Q: The target is a DUF503 domain-containing protein from a Chloroflexota bacterium.

Target sequence: MFVACLRLTLAMPENESLKGKRAVVHRLRDRVRQRFPVAVAEIESLDDRRLATIGVACVSNNAAHGHAVLMSIRDFVEDLRLDAELRDVETESLQAF

Starting nanobody, numbered sequentially: QVQLVESGGGLVQAGGTLKLSCAASGSTSSIDFLAWYRQAPGKQRELVASITYRGRPYYADSVKGRFTISKDNAENTLYLRMNSLKPEDTAVYYCKALVFGGGRSYEYWGQGTQVTVSS

Folding the sequences together gives this model.
């Protein structure tokens, strides 16, 4: 079993509230989950109004498929019109069992 | 539904060049990800190269610097230019497309094209 992991760092330099941040995070999470076979959550920087760290995970029977899903999500997020800037993308593949 | 048809395989001497094509038809605007795989006799099918919707390429280590993946969106065609071919590159080459939607992945395969590299 492979678990493909993606970490996205979003910046909202002009955002003034946690409510404004939550709207961006919820839109990203919902749009990604509606299209792709993944789990999505905010994983770091929870108290930062200007930064969101989003984790994405995909379970697959081969690493190549997990990679394809995550790279497609990266393109999808870059095309979303969020009130946020995508500043960092990190990936990792974990073999379990 | 997406249909994929490979062409451009053949017999070539080591050090030679081939260009594979994969013509896509059907719901081609929904394709999120395209790839070339290969399968040598007695081996598992392996990823050779891939390209995302926005054109971001990836290569297996065994082909980096020798192979180039590209696509033509106007022609709905995926390409693999293979330079400096080695006998170890001998395999059936398959085109793959992924479409994502509704929290699912849909995968489509071509029937394959044979590449044979003689020493």
């Amino acid at each position: 079993m492979f678990v493909a992991c993606l970490r996205l760092t979003l910046a909202m330099p002009e955002n003034e509230s946690l409510k404004g941040k939550r709207a961006v995070v919820h839109r990203l999470r919902d749009r990604v989950r509606q299209r792709f076979p993944v789990a999505v959550a905010e994983i770091e920087s929870l108290d930062d109004r200007r930064l969101a760290t989003i984790g994405v995970a995909c379970v697959s029977n081969n690493a190549a498929h997990g990679h394809a899903v995550l790279m497609s999500i990266r393109d999808f997020v870059e095309d979303l019109r969020l009130d946020a800037e995508l500043r960092d993308v990190e990936t990792e593949s974990l073999q379990a069992f | 539904q997406v249909q994929l048809v490979e062409s451009g395989g053949g017999l070539v001497q080591a050090g030679g060049t081939l260009k594979l094509s994969c013509a896509a038809s059907g719901s081609t605007s929904s394709i999120d990800f395209l790839a070339w795989y290969r399968q040598a006799p007695g081996k598992q099918r392996e990823l050779v190269a891939s390209i995302t919707y926005r054109g971001r390429p990836y290569y297996a280590d065994s082909v980096k610097g020798r192979f180039t993946i590209s696509k033509d969106n106007a022609e709905n065609t995926l390409y693999l230019r293979m330079n400096s071919l080695k006998p170890e590159d001998t395999a059936v080459y398959y085109c793959k497309a992924l479409v994502f939607g509704g929290g699912r992945s849909y995968e489509y395969w071509g029937q394959g094209t044979q590449v044979t590299v003689s020493s």

A: All structures and outcomes here are model predictions, so experiments might show something different.

Q: The first trial is T52S->S's shorter form of position 52 together with an arginine next door: T52->S + Y53->R, in the binder's CDR2. T52 rests against target M71 and hydrogen-bonds to target D75, which Y53's backbone also bonds to. What happens?

A: The predicted effect is positive, and both substitutions are kept. The bonds to D75 survive, and binder F33 takes over the contact with M71. R53 sits near the like-charged target R35 but may suit the acidic patch around D75. Neither substitution can be credited alone.

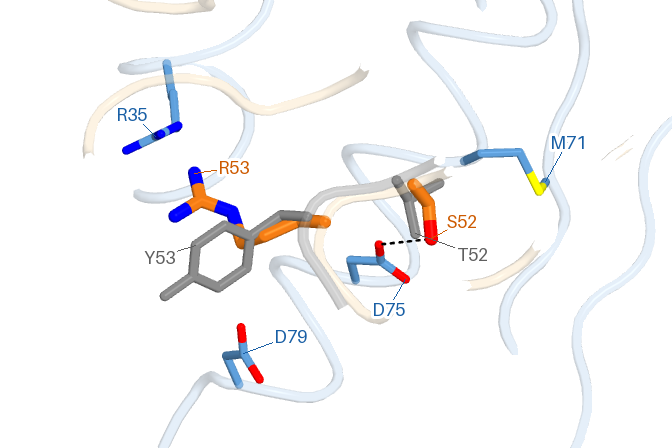
T52->S + Y53->R near target R35, M71 and D75, with old side chains gray, new ones orange and target residues blue. Dashes in these pictures mark polar contacts in a single prediction; the text goes by what most predictions agree on, which may be fewer bonds.

Q: What about D32->E + F33->L in CDR1? D32 forms a salt bridge with target R35, and F33 lies against target A68 and M71.

A: This is predicted to bind far worse, with no reliable placement on the target. The longer acid may misalign the salt bridge, or leucine may cover less surface than the ring.

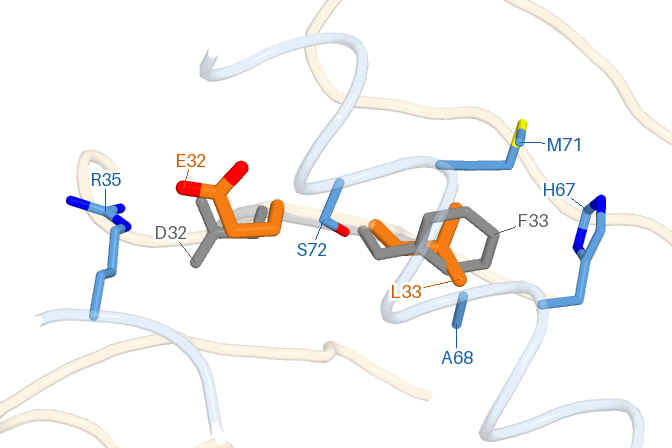
D32->E + F33->L, overlaid on the earlier pose, near target R35, A68 and M71.

Q: In CDR3, G103 makes backbone-to-backbone hydrogen bonds with target Q34 and R35. How does G103->K fare?

A: It underperforms badly in silico, and its binding mode is uncertain. Such close backbone pairing probably needs glycine's small size or flexibility, and lysine also brings positive charge toward R35.

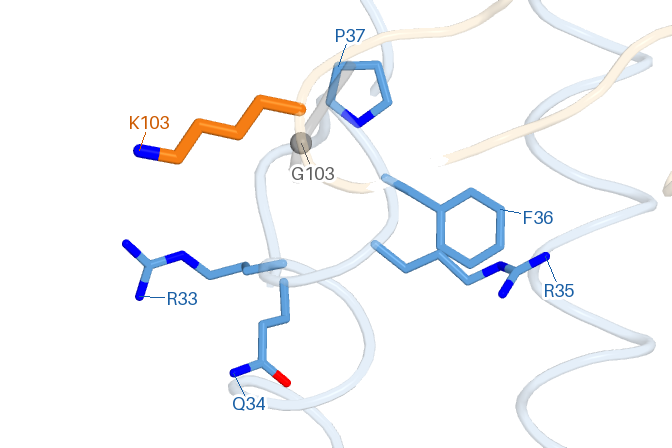
G103->K beside target Q34 and R35.

Q: And F100->P? This CDR3 ring nestles against target F36, V69 and S72.

A: The variant is far inferior by the score and finds no convincing pose. Proline probably leaves that largely hydrophobic patch unfilled while constraining the loop.

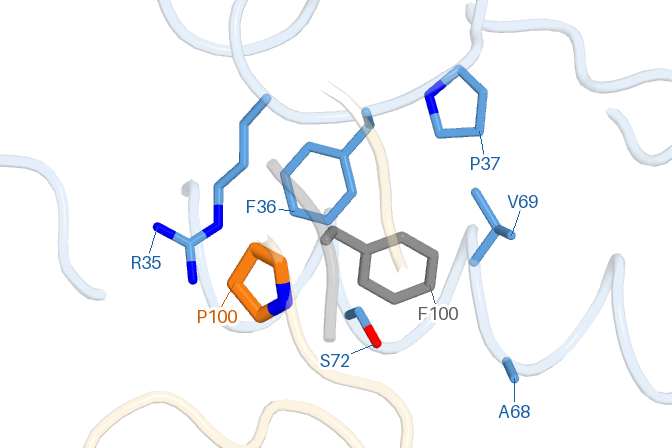
F100->P, overlaid on the earlier pose, near target F36, V69 and S72.

Q: Next is S52->K + R53->H + G102->L. S52 and the backbone of R53 hydrogen-bond to target D75, while G102 pairs with the backbone of target Q34.

A: The predicted effect is strongly negative, leaving no trustworthy pose. Crowding at 52 or 102 is plausible, but the three substitutions cannot be separated.

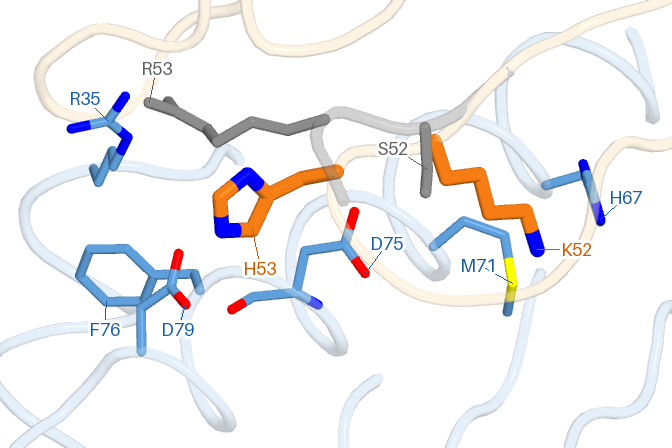
S52->K + R53->H, overlaid on the earlier pose, near target R35, M71 and D75.

Q: What does R54->Q do? In CDR2, R54 forms salt bridges with target E78 and D79, leans on D75 and E78, and bonds to D75 through its backbone.

A: It is predicted to bind worse. Glutamine hydrogen-bonds to D75 and D79, but both salt bridges are gone. This acidic patch seems to prefer a positive charge to a neutral polar group.

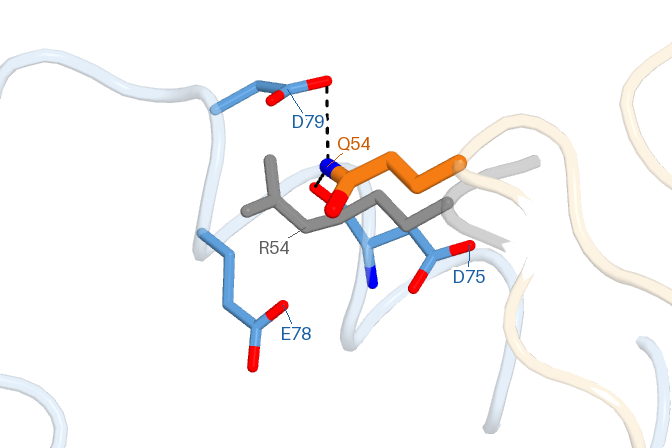
R54->Q facing target D75, E78 and D79.

Q: Y58, also in CDR2, rests on target H67. What about Y58->D?

A: It outperforms the best design so far in silico and is carried forward. Aspartate hydrogen-bonds to H67, which suggests that this histidine is better served by an acidic partner than by a ring.

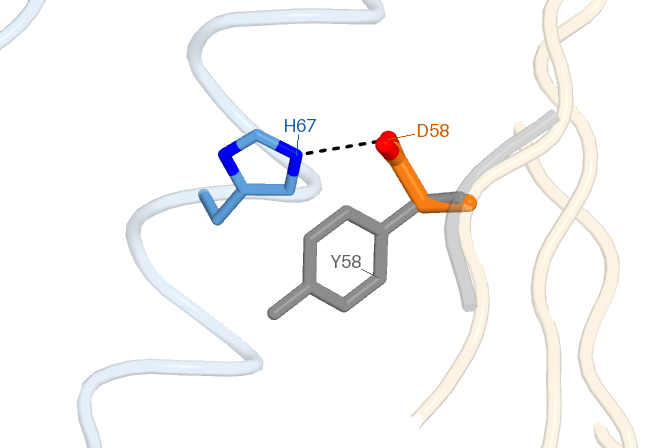
Y58->D beside target H67.

Q: Now take L98->Y + G101->T + R104->E in CDR3. L98 touches target H65, G101 pairs with the backbone of target R35, and R104 only grazes R35 and target P37.

A: This is superior by the score, so all three stay. Y98 covers both H65 and target A68, T101 keeps the backbone bond, and E104 just brushes R35. Binder F100 adds a backbone bond to R35 and contact with A68, and binder S105 settles against H65. Fuller packing and less repulsion near R35 could both contribute.

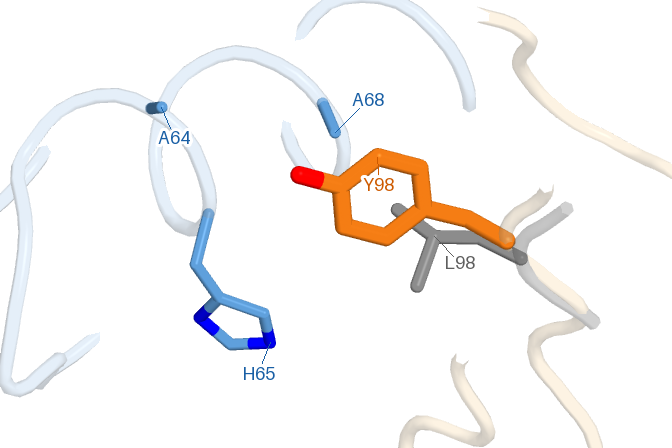
L98->Y near target A64, H65 and A68.

Q: How about G102->F + G103->P? Both glycines pair with the backbone of target Q34, and G103 with that of R35 too.

A: Predicted binding is much worse. F102 lies against R35, but P103 makes no lasting contact, and the backbone pairing disappears, even at binder T101. Binder Y98 and S105 lose contacts with target H65, although binder E107 gains a bond there. Proline lacks an amide hydrogen to donate, and either substitution could distort the loop.

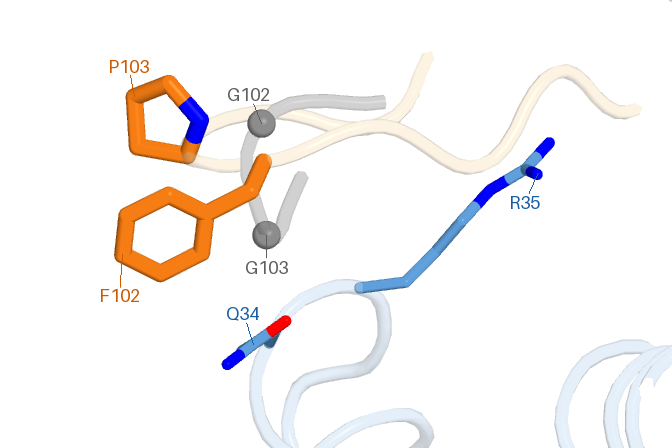
G102->F + G103->P near target Q34 and R35, with the old binder overlaid on the new pose.

Q: Consider S52->T + D58->Y + E104->S. S52 and D58 hydrogen-bond to target D75 and H67 respectively, and E104 skims target R35.

A: The result is far inferior by the score. T52 keeps its bond and presses on D75 and target M71, Y58 returns to resting on H67, and S104 remains peripheral. Other contacts appear around H67, while binder R54 and S105 lose some packing. Giving up the acid at 58 is a likely contributor, as the single substitution there suggests.

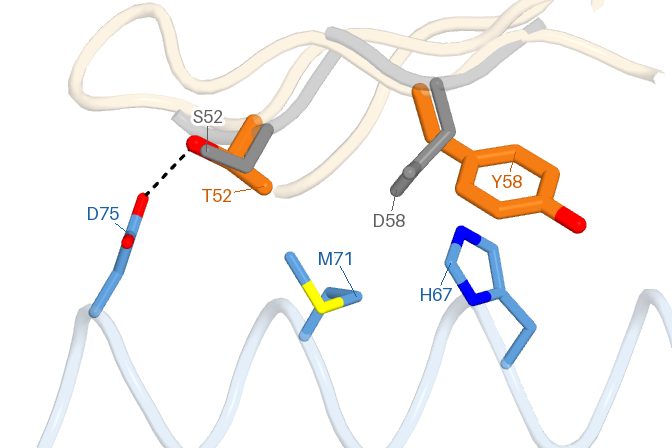
S52->T + D58->Y near target H67, M71 and D75.

Q: What follows from D58->W + F100->L? D58 bonds to target H67. F100 contacts target F36, A68, V69 and S72, and its backbone bonds to R35.

A: The pair underperforms heavily in silico, with no dependable pose. Tryptophan removes the acid facing H67, and leucine may be too small for phenylalanine's patch. Either could be responsible.

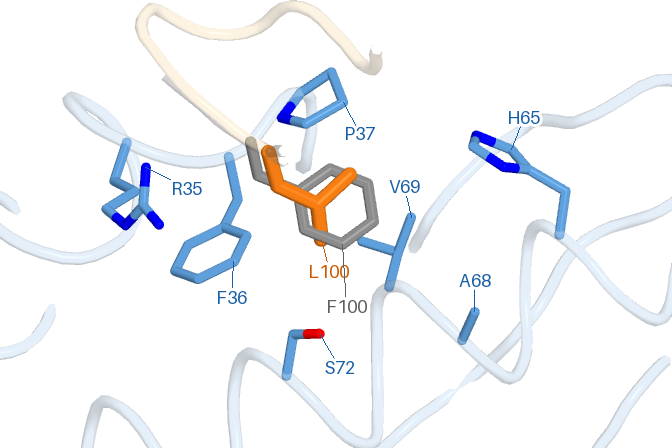
F100->L near target F36, A68, V69 and S72.

Q: And S52->G + D58->E, where the old side chains hydrogen-bond to target D75 and H67?

A: The predicted effect is about neutral, so the best design so far stands. Glycine scarcely reaches D75, glutamate keeps the bond to H67, and binder R54 gains packing against target D79. Unless the effects cancel, serine's bond seems dispensable and either acid serves at 58.

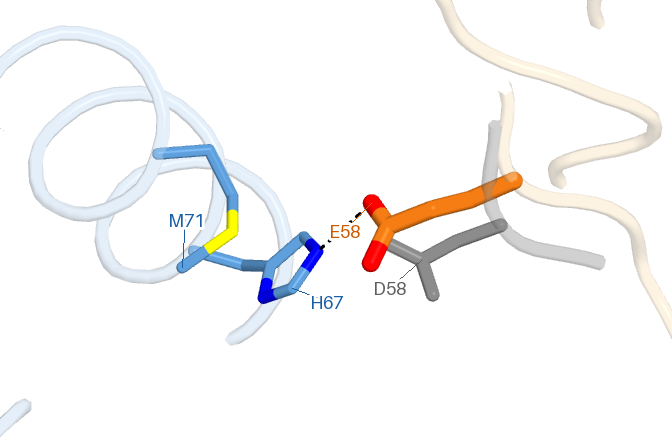
D58->E near target H67 and M71.

Q: What about T101->I + E107->L in CDR3? T101 pairs with the backbone of target R35, and E107 only lightly touches target H65.

A: It is predicted to bind far worse, and no clear pose emerges. The old contacts do little to explain this, since isoleucine could in principle make the same backbone bond.

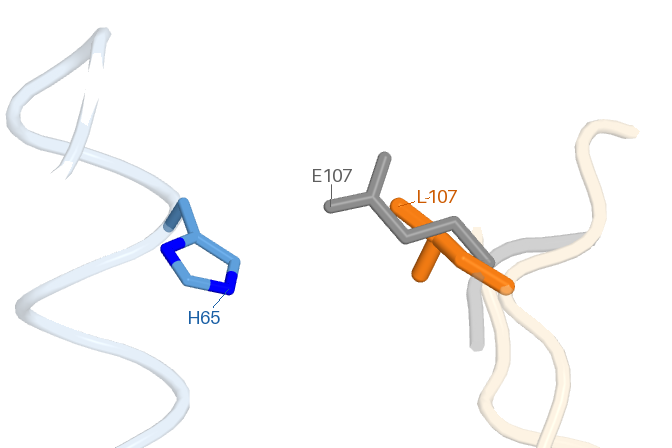
E107->L, overlaid on the earlier pose, beside target H65.

Q: Next comes R53->G + R56->L + Y98->F. R53's backbone bonds to target D75. R56, in CDR2, lies along target R74 and forms salt bridges with D75 and E78. Y98 covers target H65 and A68.

A: The predicted effect is negative. G53 and F98 preserve the backbone bond and the packing, but L56 hardly reaches R74 or D75. Its salt bridges vanish, as does binder R54's bridge to E78, so lost charge pairing is the likeliest cause.

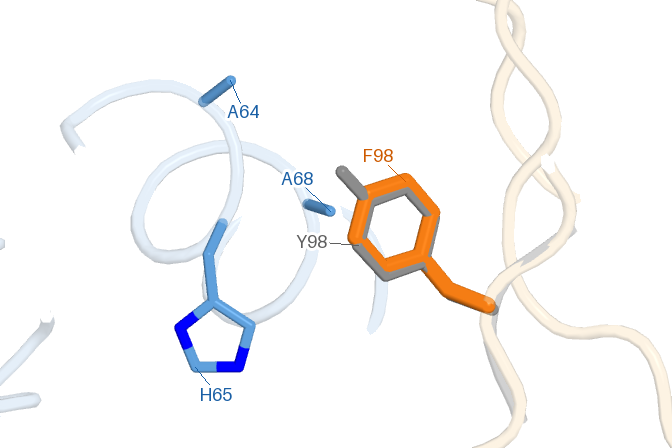
Y98->F near target A64, H65 and A68.

Q: How does S52->D + R56->S fare? S52 bonds to target D75, while R56 bridges to D75 and E78 and lies along target R74.

A: It underperforms by a wide margin in silico. D52 forms a salt bridge with R74 but presses against the like-charged D75. S56 only grazes R74, and binder R54 loses its backbone bond to D75 and its packing on E78. Adding an acid while removing a base probably mismatches this acidic surface.

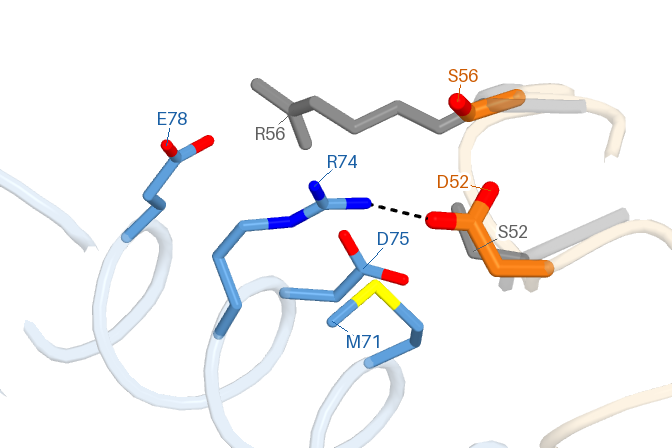
S52->D + R56->S near target R74, D75 and E78.

Q: What about F33->Y + S52->K + D58->L? F33 sits against target A68 and M71, and S52 and D58 bond to target D75 and H67.

A: This is far inferior by the score, without a credible pose. The added hydroxyl may fit poorly, lysine may crowd position 52, and leucine's side chain cannot hydrogen-bond to H67. Their shares are unknown.

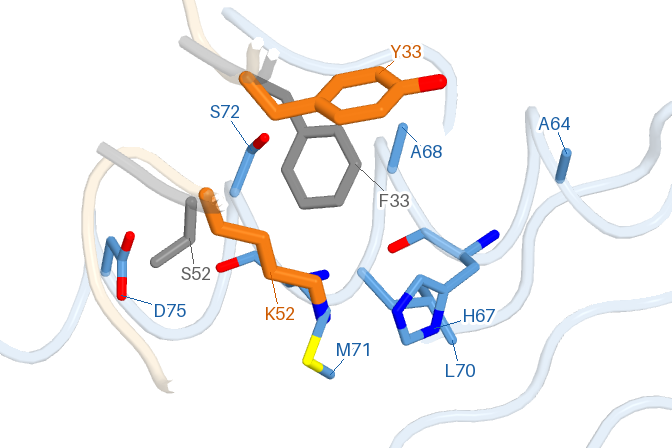
F33->Y + S52->K, overlaid on the earlier pose, near target A68, M71 and D75.

Q: Which design is best overall?

A: The one carrying T52->S + Y53->R + Y58->D + L98->Y + G101->T + R104->E. It is predicted to bind far better than the start, with a confidently modelled interface.

Its sequence: QVQLVESGGGLVQAGGTLKLSCAASGSTSSIDFLAWYRQAPGKQRELVASISRRGRPDYADSVKGRFTISKDNAENTLYLRMNSLKPEDTAVYYCKAYVFTGGESYEYWGQGTQVTVSS

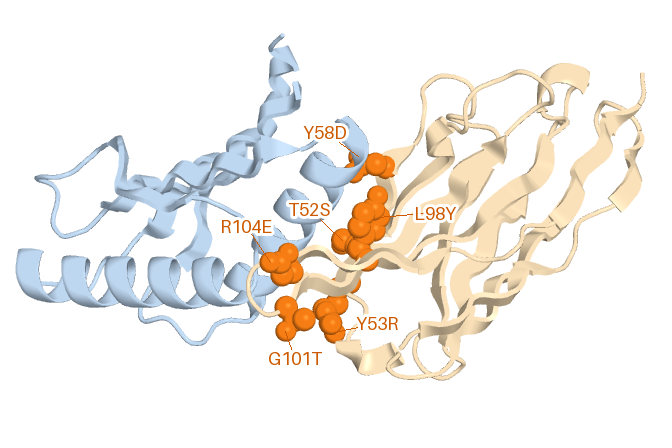
The whole final complex, with the target pale blue, the binder pale orange and side chains that differ from the start as orange spheres.

Q: What does this target want from a binder?

A: The predictions favor arginines at binder 54 and 56 against the target's D75, E78 and D79, a small neutral residue at 52, and an acid at 58 for target H67. They favor aromatic rings at binder 33, 98 and 100 over the target helix running from H65 to S72. They also favor keeping binder D32 paired with target R35, and glycines at 102 and 103 so that CDR3 can bond to the backbone of target Q34 and R35.

They disfavor bulky residues or proline in that glycine pair, smaller side chains at 100, charge at 52, and removal of the arginines at 54 and 56. Only the preferences at 54, 58, 100 and 103 have support from single substitutions; the rest are inferred from contacts and combined changes.